# Changes to a minibinder against a Burkholderiaceae glutaredoxin

The target is a glutaredoxin from Burkholderiaceae, or possibly one domain of it.

Target sequence: MTKTAPLTLYGRAWCHLCDDMRAALEPLLAEFGAQLVVIDVDSDPLLEARYNELVPVLVCDGVQLCHYHLDEARVRGALAARVAGAEPAR

Starting binder sequence: HMSLEELADYLVDEFESGNDDEELFRALIEEIFRDWKELLIESGEASALPLADRREKAVLKIAKNGSPEEKRKAFRTMRKNVKVYLRYLKELQ

Folding the sequences together gives this model.
Amino acid sequence: MTKTAPLTLYGRAWCHLCDDMRAALEPLLAEFGAQLVVIDVDSDPLLEARYNELVPVLVCDGVQLCHYHLDEARVRGALAARVAGAEPAR
Amino acid sequence: HMSLEELADYLVDEFESGNDDEELFRALIEEIFRDWKELLIESGEASALPLADRREKAVLKIAKNGSPEEKRKAFRTMRKNVKVYLRYLKELQ
């Protein structure tokens, strides 16, 4: 079984768009057995500089999938691709 | 009258310039959240109102009882969230 990297949600405290994206993600994470890491962009000046006006931003395997609102089709597509590519041969 | 963005800027600017008038900060925070909640309703996001109420109470508590660093972080975060949301609404147009 190959362990897959978590999805990363770049967010900020007090952010209802961030809360909404997290809530919308939960059924997809459960469906695909995926993990999520939430990072506060204000904890790192480089992350703040990159994502400040864009939060929430969802990244999977280094690729931004969506921001502000969940793009379910893109997220589902990315998660499905990971399962296909990580299909257990062992 | 000041826009939501101007209020958020004023809150942070006054705090960082050393103003310690607790009543001023309480009034600014309440006005910012009043305008924020109106904007949520206008944007079709009234479901976020209970969370906005809870966040207002948390920020007011920090404004009254928080350390200078806690206040700075809370006020700067408020301003950033205002700017993000205004940009988000602009992009929907």

All structures and binding outcomes described here come from computational prediction and have not been measured.

1. The first variant makes L40F, N81G and R87K in the binder. L40 grazes target H16, N81 hydrogen-bonds to the backbone of target A13 and W14, and R87 forms a salt bridge with target E53. The predicted effect is to weaken binding greatly. No reliable bound arrangement emerges. Glycine cannot make the asparagine's side-chain bonds, a plausible cause, though the other changes may contribute.

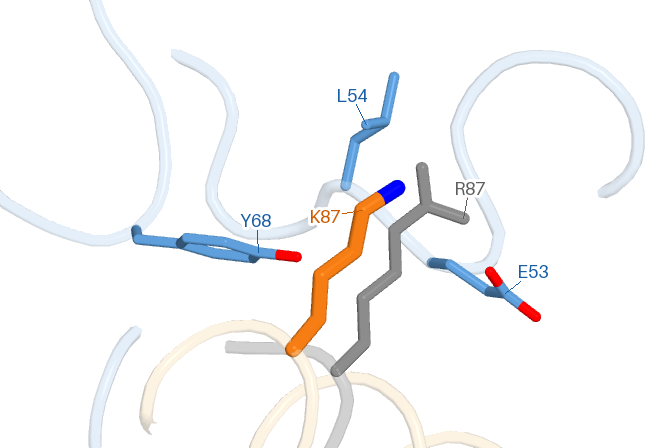
R87K near target E53, L54 and Y68, with the old side chain gray, the new one orange and target residues blue. In every panel, a dashed line is a polar contact in that particular model; some don't hold up in repeat predictions, and the text doesn't count them.

2. Again from the starting design come K80Q, V84I and E91A. K80 lies against target R12 and pairs with target D42 and E48, V84 rests on target E53 and V55, and E91 skims target H67 and Y68. Relative to the start, the modelled interaction is far weaker. The binder cannot be placed with confidence, so no contacts tell us which change is responsible.

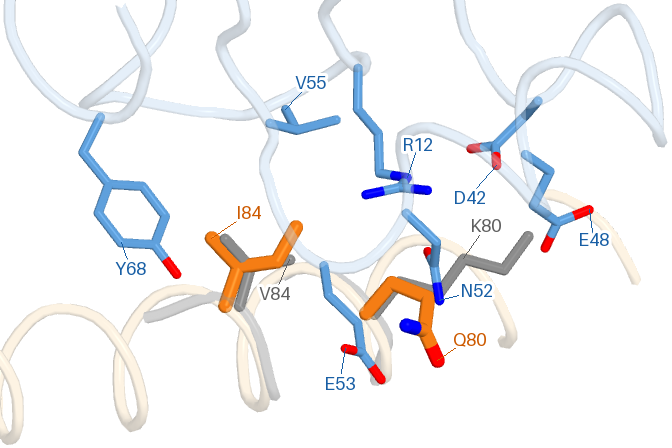
K80Q and V84I with target R12, D42, E48, E53 and V55.

3. N81Q lengthens the side chain bonded to the backbone of target A13 and W14, while E91Q removes a charge beside target Y68. Predicted affinity stands far below that of the start. Q81 bonds to target R12 instead, Q91 meets target Y68, and binder T77 and V84 lose their contacts with target R12 and V55, respectively. Glutamine is probably too long to fit against that backbone.

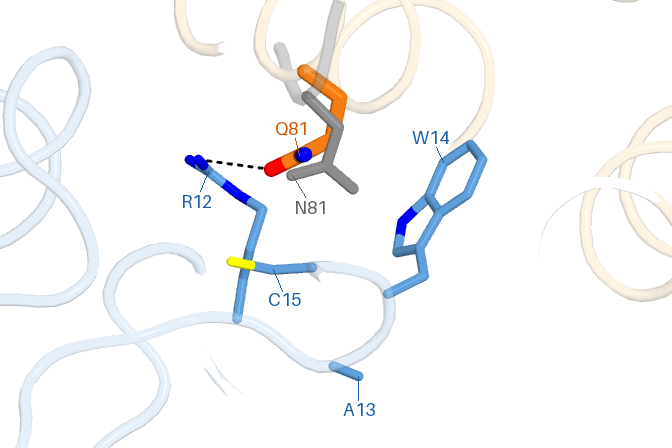
N81Q beside target R12, A13, W14 and C15.

4. R55Y replaces a helix 3 arginine that lies on target W14 and bonds to its backbone, and T77I replaces a helix 4 threonine touching target R12. For predicted binding the pair is beneficial, and both are carried forward. Y55 lies along target W14, C15 and H16, hydrogen-bonding to the backbone of the latter two and to target D19. I77 touches target R12 and W14. Either the tyrosine's bonds or the isoleucine's nonpolar surface could account for the gain.

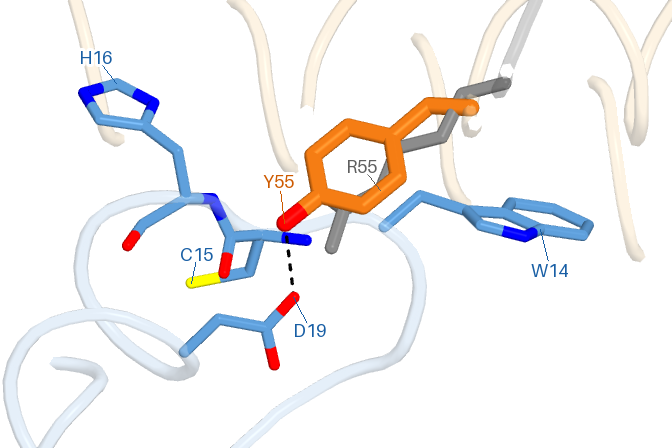
R55Y with target W14, C15, H16 and D19.

5. Next come F33Y, L40Y and M78V. Of the old residues, only L40 in helix 2 makes steady contact, against target H16. The changes strengthen computed binding, and all three join the best design so far. Y40 both touches target H16 and hydrogen-bonds to it, while Y33 and V78 make no lasting contact. The new bond is a plausible reason, but effects within the binder's fold cannot be excluded.

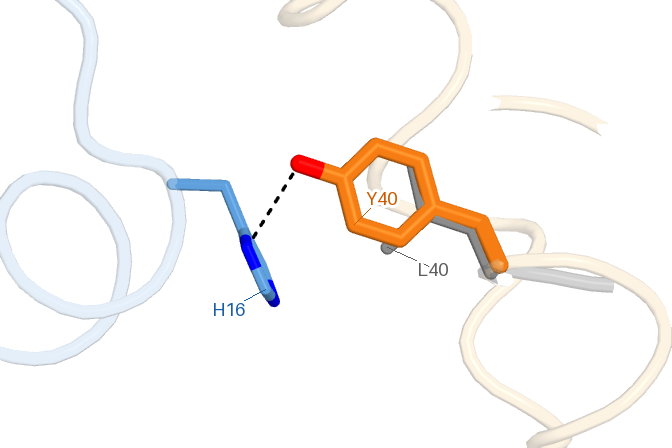
L40Y beside target H16.

6. Y55Q and N81E alter the two residues that bond to the target backbone from A13 to H16. Compared with the best design so far, they make the predicted interaction much weaker. Q55 contacts only target W14, and E81 trades its backbone bonds for a salt bridge with target R12. Glutamate lacks asparagine's hydrogen-bond donor and glutamine lacks tyrosine's broad ring, so both may hurt.

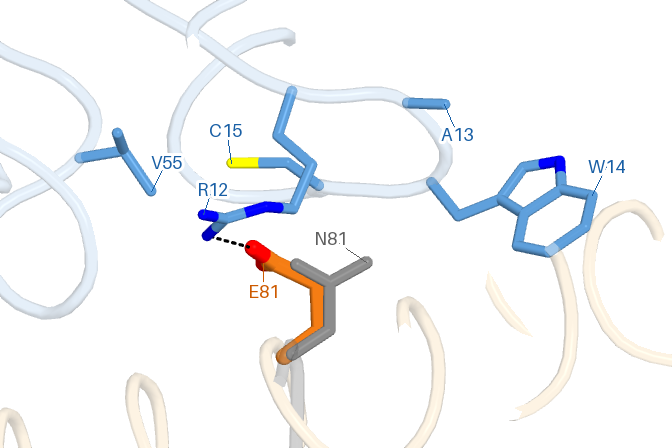
N81E among target R12, A13, W14 and C15.

7. Y40H changes the tyrosine bonded to target H16, and K80S removes the lysine paired with target D42 and E48. Expected affinity falls below that of the best design so far. H40 touches target H16 without bonding, and S80 bonds to target N52. Binder Y55 also loses its backbone bonds, and binder Y88 its bond to target H69, suggesting that the binder sits less snugly.

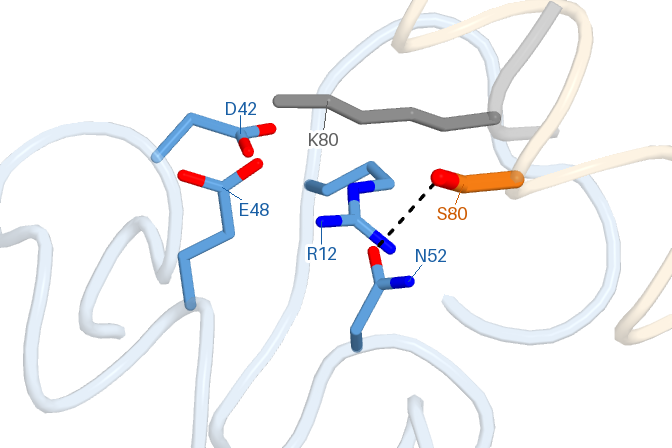
K80S with target R12, D42, E48 and N52.

8. K80D, R87Q and Y88A all fall on helix 4. K80 and R87 form salt bridges with the target's acidic residues, and Y88 contacts target L17, Y68 and H69. As far as modelled binding goes, the set is neutral and is not kept. D80 sits near the like-charged target E48, while binder V84, Q87, A88 and E91 all meet target Y68. Either the old contacts contribute little or this new packing compensates.

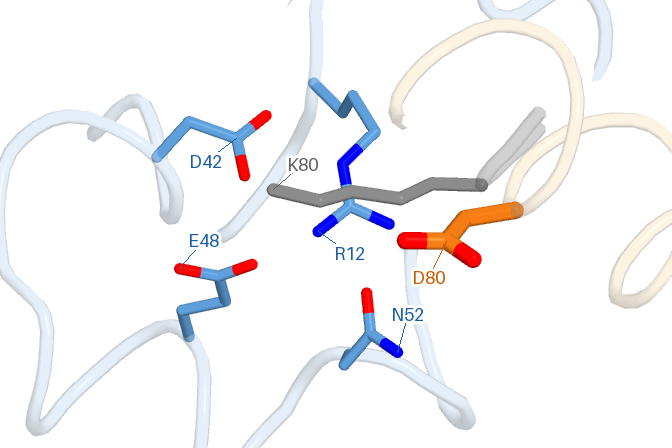
K80D with target R12, D42, E48 and N52.

9. L51S and V59A shorten helix 3 residues that touch target H16 and W14, respectively. They leave predicted binding about as it is, and neither is retained. S51 only brushes target H16 and D19, and binder Y55 loses its backbone bonds. A59 still reaches target W14, now joined by binder V78, which may offset those losses.

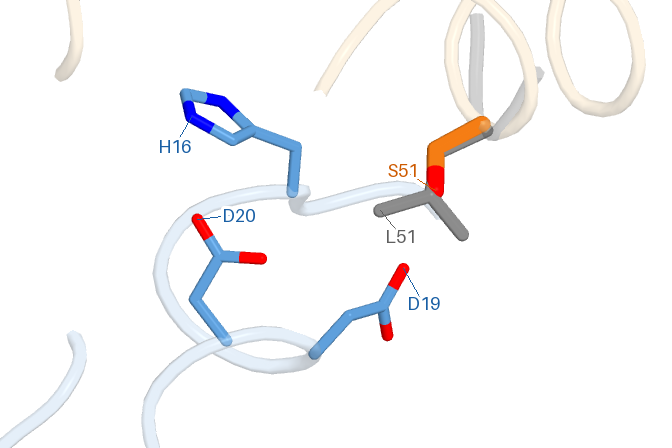
L51S near target H16, D19 and D20.

10. This variant combines E45R, Y55W and Y85F. The loop residue E45 hardly reaches the target, Y55 bonds to target C15, H16 and D19, and Y85 leans on target H16. Against the best design so far, the computed interaction is far weaker. R45 has no steady contact and F85 only grazes target L17. W55 touches target W14 and H16 but makes no hydrogen bonds, suggesting that aromatic bulk cannot stand in for tyrosine's hydroxyl.

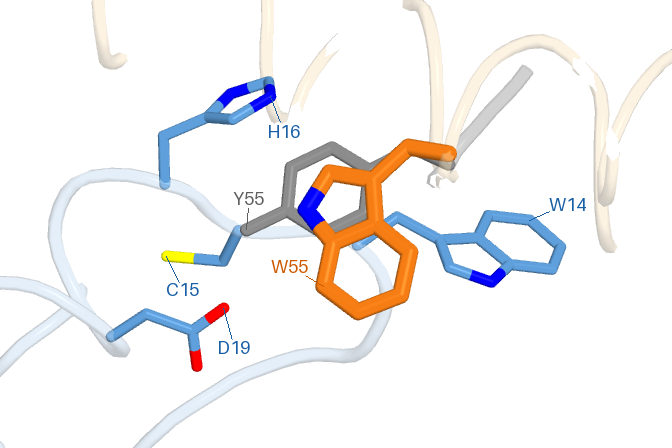
Y55W with target W14, C15, H16 and D19.

11. A58L, Y85F and E91Q change residues that sit against target W14, against target H16 and at the edge of target Y68, respectively. Predicted affinity is lower than that of the best design so far. F85 keeps its contact and Q91 settles on target Y68, but L58 scarcely meets target W14, and binder Y55 loses its bond to target H16. Leucine may be too large here, although the missing hydroxyl of F85 could also matter.

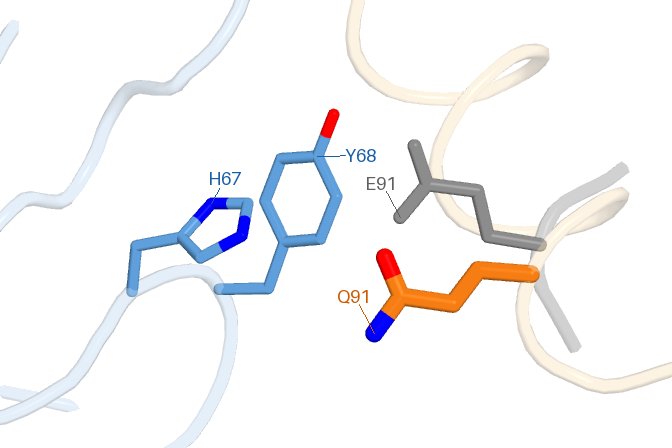
E91Q beside target H67 and Y68.

12. I62M replaces an isoleucine touching target W14, and E91L a glutamate skimming target H67 and Y68. In terms of expected binding, the changes are neutral and are left behind. M62 loses steady contact, while L91 rests on target Y68. Both positions seem peripheral, unless a loss and a gain cancel.

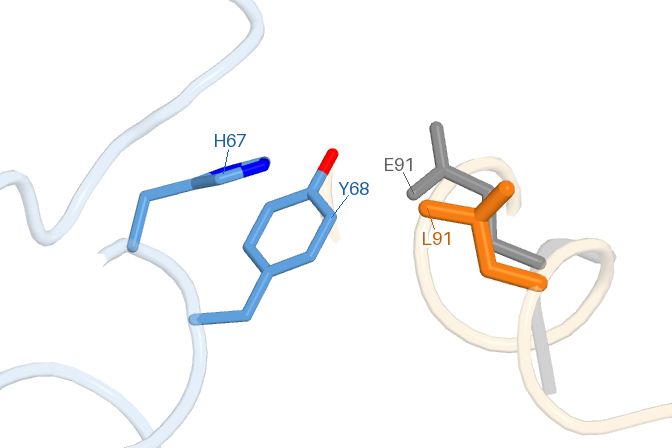
E91L beside target H67 and Y68.

13. W36Q changes a residue with no steady target contact, and V59A trims one that touches target W14. Modelled binding is essentially unchanged, so the best design so far stays. Q36 remains off the interface, and binder A59 and V78 both meet target W14. As in variant 9, neighboring packing appears to accommodate the smaller side chain.

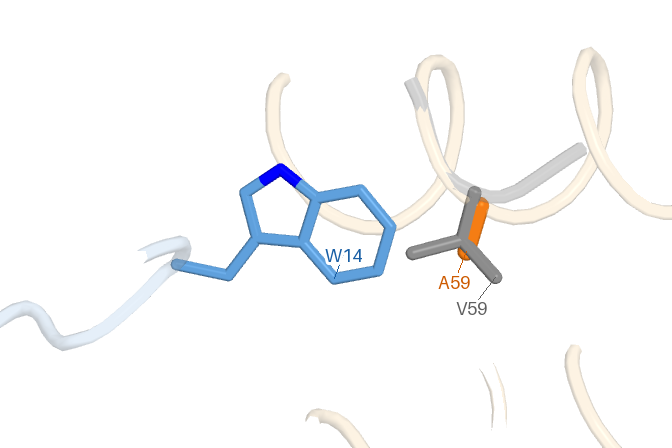
V59A against target W14.

14. Y40H, A48I and Y55M alter three residues around target H16, with both tyrosines hydrogen-bonded to it. Relative to the best design so far, the predicted interaction is much weaker. H40 keeps its bond and I48 reaches target D20, but M55 covers the tyrosine's site without hydrogen bonds. Binder L51 and Y85 come away from target H16. The lost hydroxyl at position 55 and crowding by I48 are both plausible causes.

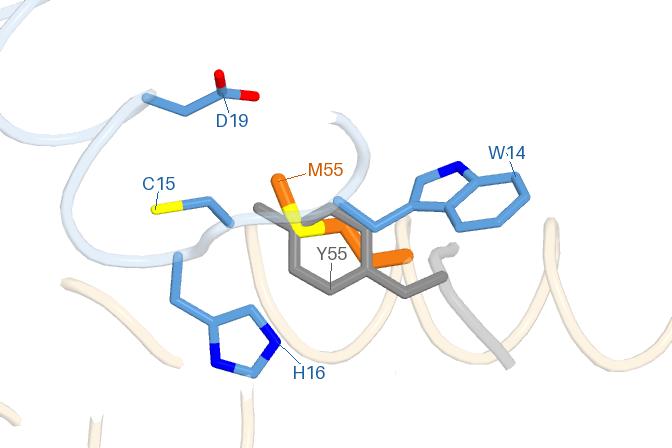
Y55M with target W14, C15, H16 and D19.

15. Y40H is now paired with V59I, at positions contacting target H16 and W14, respectively. Computed affinity stands below that of the best design so far. Both new residues preserve those contacts, but binder A58 leaves target W14 and binder Y55 loses its backbone bonds. The larger isoleucine may nudge helix 3, though variant 9 loses the same bonds without penalty, so they are not a full explanation.

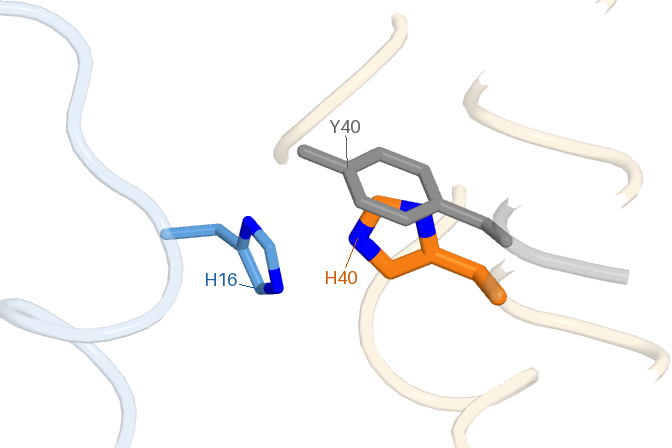
Y40H beside target H16.

16. Here the changes are I62T, V84L and E91K. I62 touches target W14, V84 lies on target E53 and V55, and E91 brushes target H67 and Y68. For predicted binding the combination is neutral, and it is not adopted. T62 loses contact, L84 keeps the valine's partners, and K91 meets target Y68. There seems to be room for a slightly larger aliphatic residue at binder position 84.

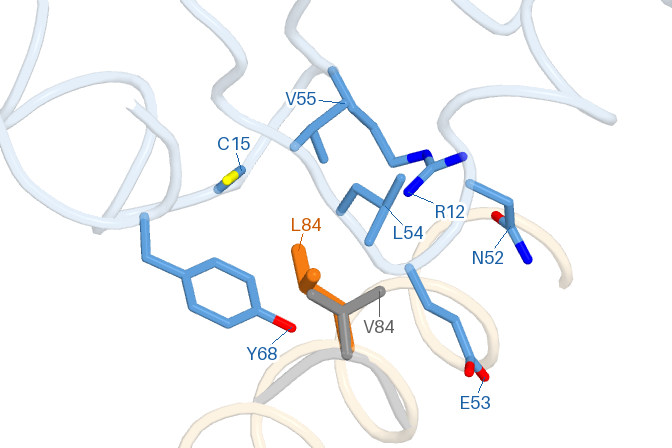
V84L among target N52, E53, L54, V55 and Y68.

17. Y40L restores the original leucine in place of the tyrosine bonded to target H16, and L51K changes another neighbor of that histidine. Together they leave expected binding where it is, and neither is kept. L40 makes only glancing contact, while K51 lies along target H16 and D19 and pairs with target D20. That salt bridge may replace what the tyrosine provides, or the tyrosine's bond may matter little.

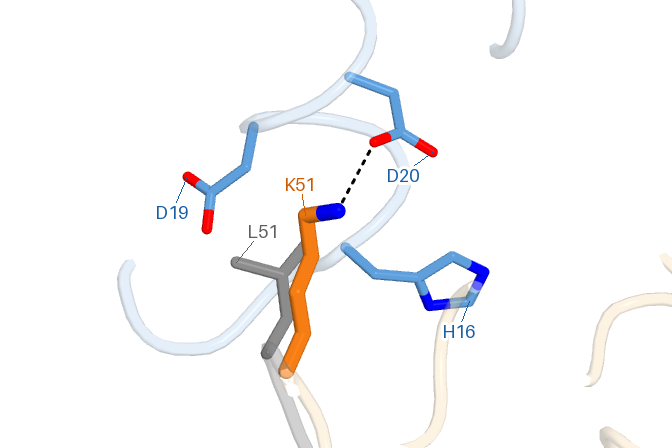
L51K near target H16, D19 and D20.

18. Y55H, I62W and A74I all change residues touching target W14, with Y55 also bonded to target C15, H16 and D19. The modelled interaction is far weaker than in the best design so far. H55 bonds to target H16 and D19 but not to the backbone. W62 only skims target W14, while I74 stays against it. Histidine's shorter reach or the added bulk around that tryptophan could be responsible.

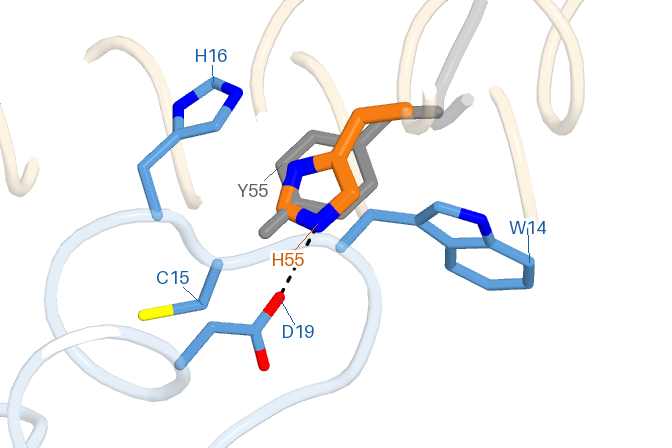
Y55H with target W14, C15, H16 and D19.

19. V59A and A74L shrink one neighbor of target W14 and enlarge another. Predicted affinity drops far below that of the best design so far. Both still touch the tryptophan, and binder Y55 loses its bond to the backbone of target H16. Because V59A is tolerated in variants 9 and 13, crowding by L74 is the likelier cause, though the contacts do not show it directly.

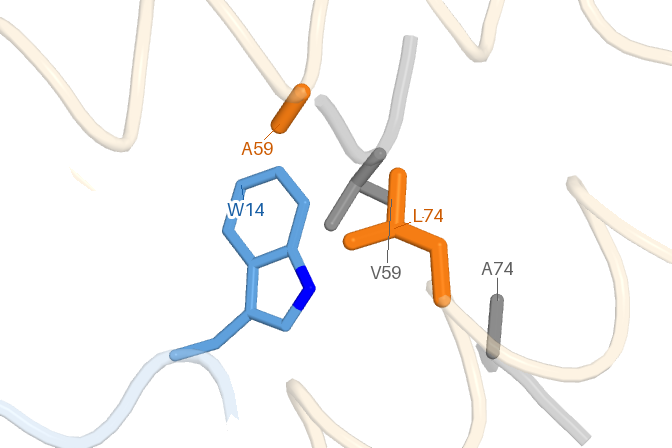
V59A and A74L around target W14.

The best design overall is variant 5, which carries F33Y, L40Y, R55Y, T77I and M78V and is predicted to bind far better than the start.

Final binder sequence: HMSLEELADYLVDEFESGNDDEELFRALIEEIYRDWKELYIESGEASALPLADRYEKAVLKIAKNGSPEEKRKAFRIVRKNVKVYLRYLKELQ

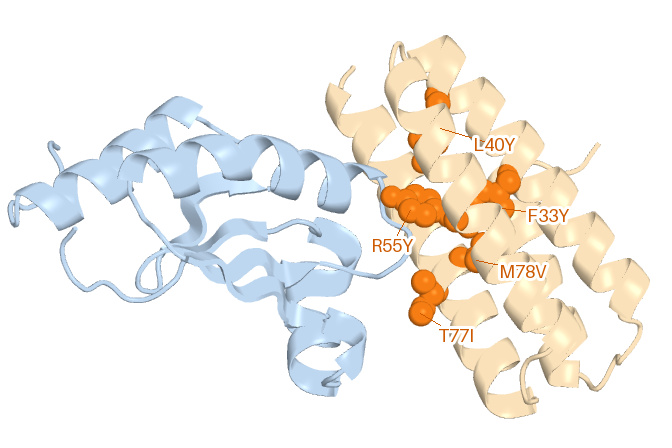
The final complex, with the target pale blue, the binder pale orange and side chains that differ from the start as orange spheres.

The predictions favor a binder that grips the target's R12 to H16 segment by both backbone and side chains. Binder Y55 and N81 appear central: tyrosine supplies a ring for packing and a hydroxyl for hydrogen bonds, and asparagine a short amide that fits the backbone. Every variant replacing either fares far worse, although always alongside other changes.

Around target W14, the favored surface is nonpolar and closely fitted, with isoleucine at binder position 77, alanine at 58 and 74, and valine or alanine at 59. Beside target H16, the predictions favor binder Y40, A48 and Y85, although L40 combined with K51 does about as well. Binder positions 62 and 91 are permissive, 84 accepts valine or leucine, and the salt bridges from 80 and 87 can be traded for other contacts. What the predictions argue against is histidine at binder position 40, extra bulk at 58, 59 or 74, and above all giving up Y55 or N81.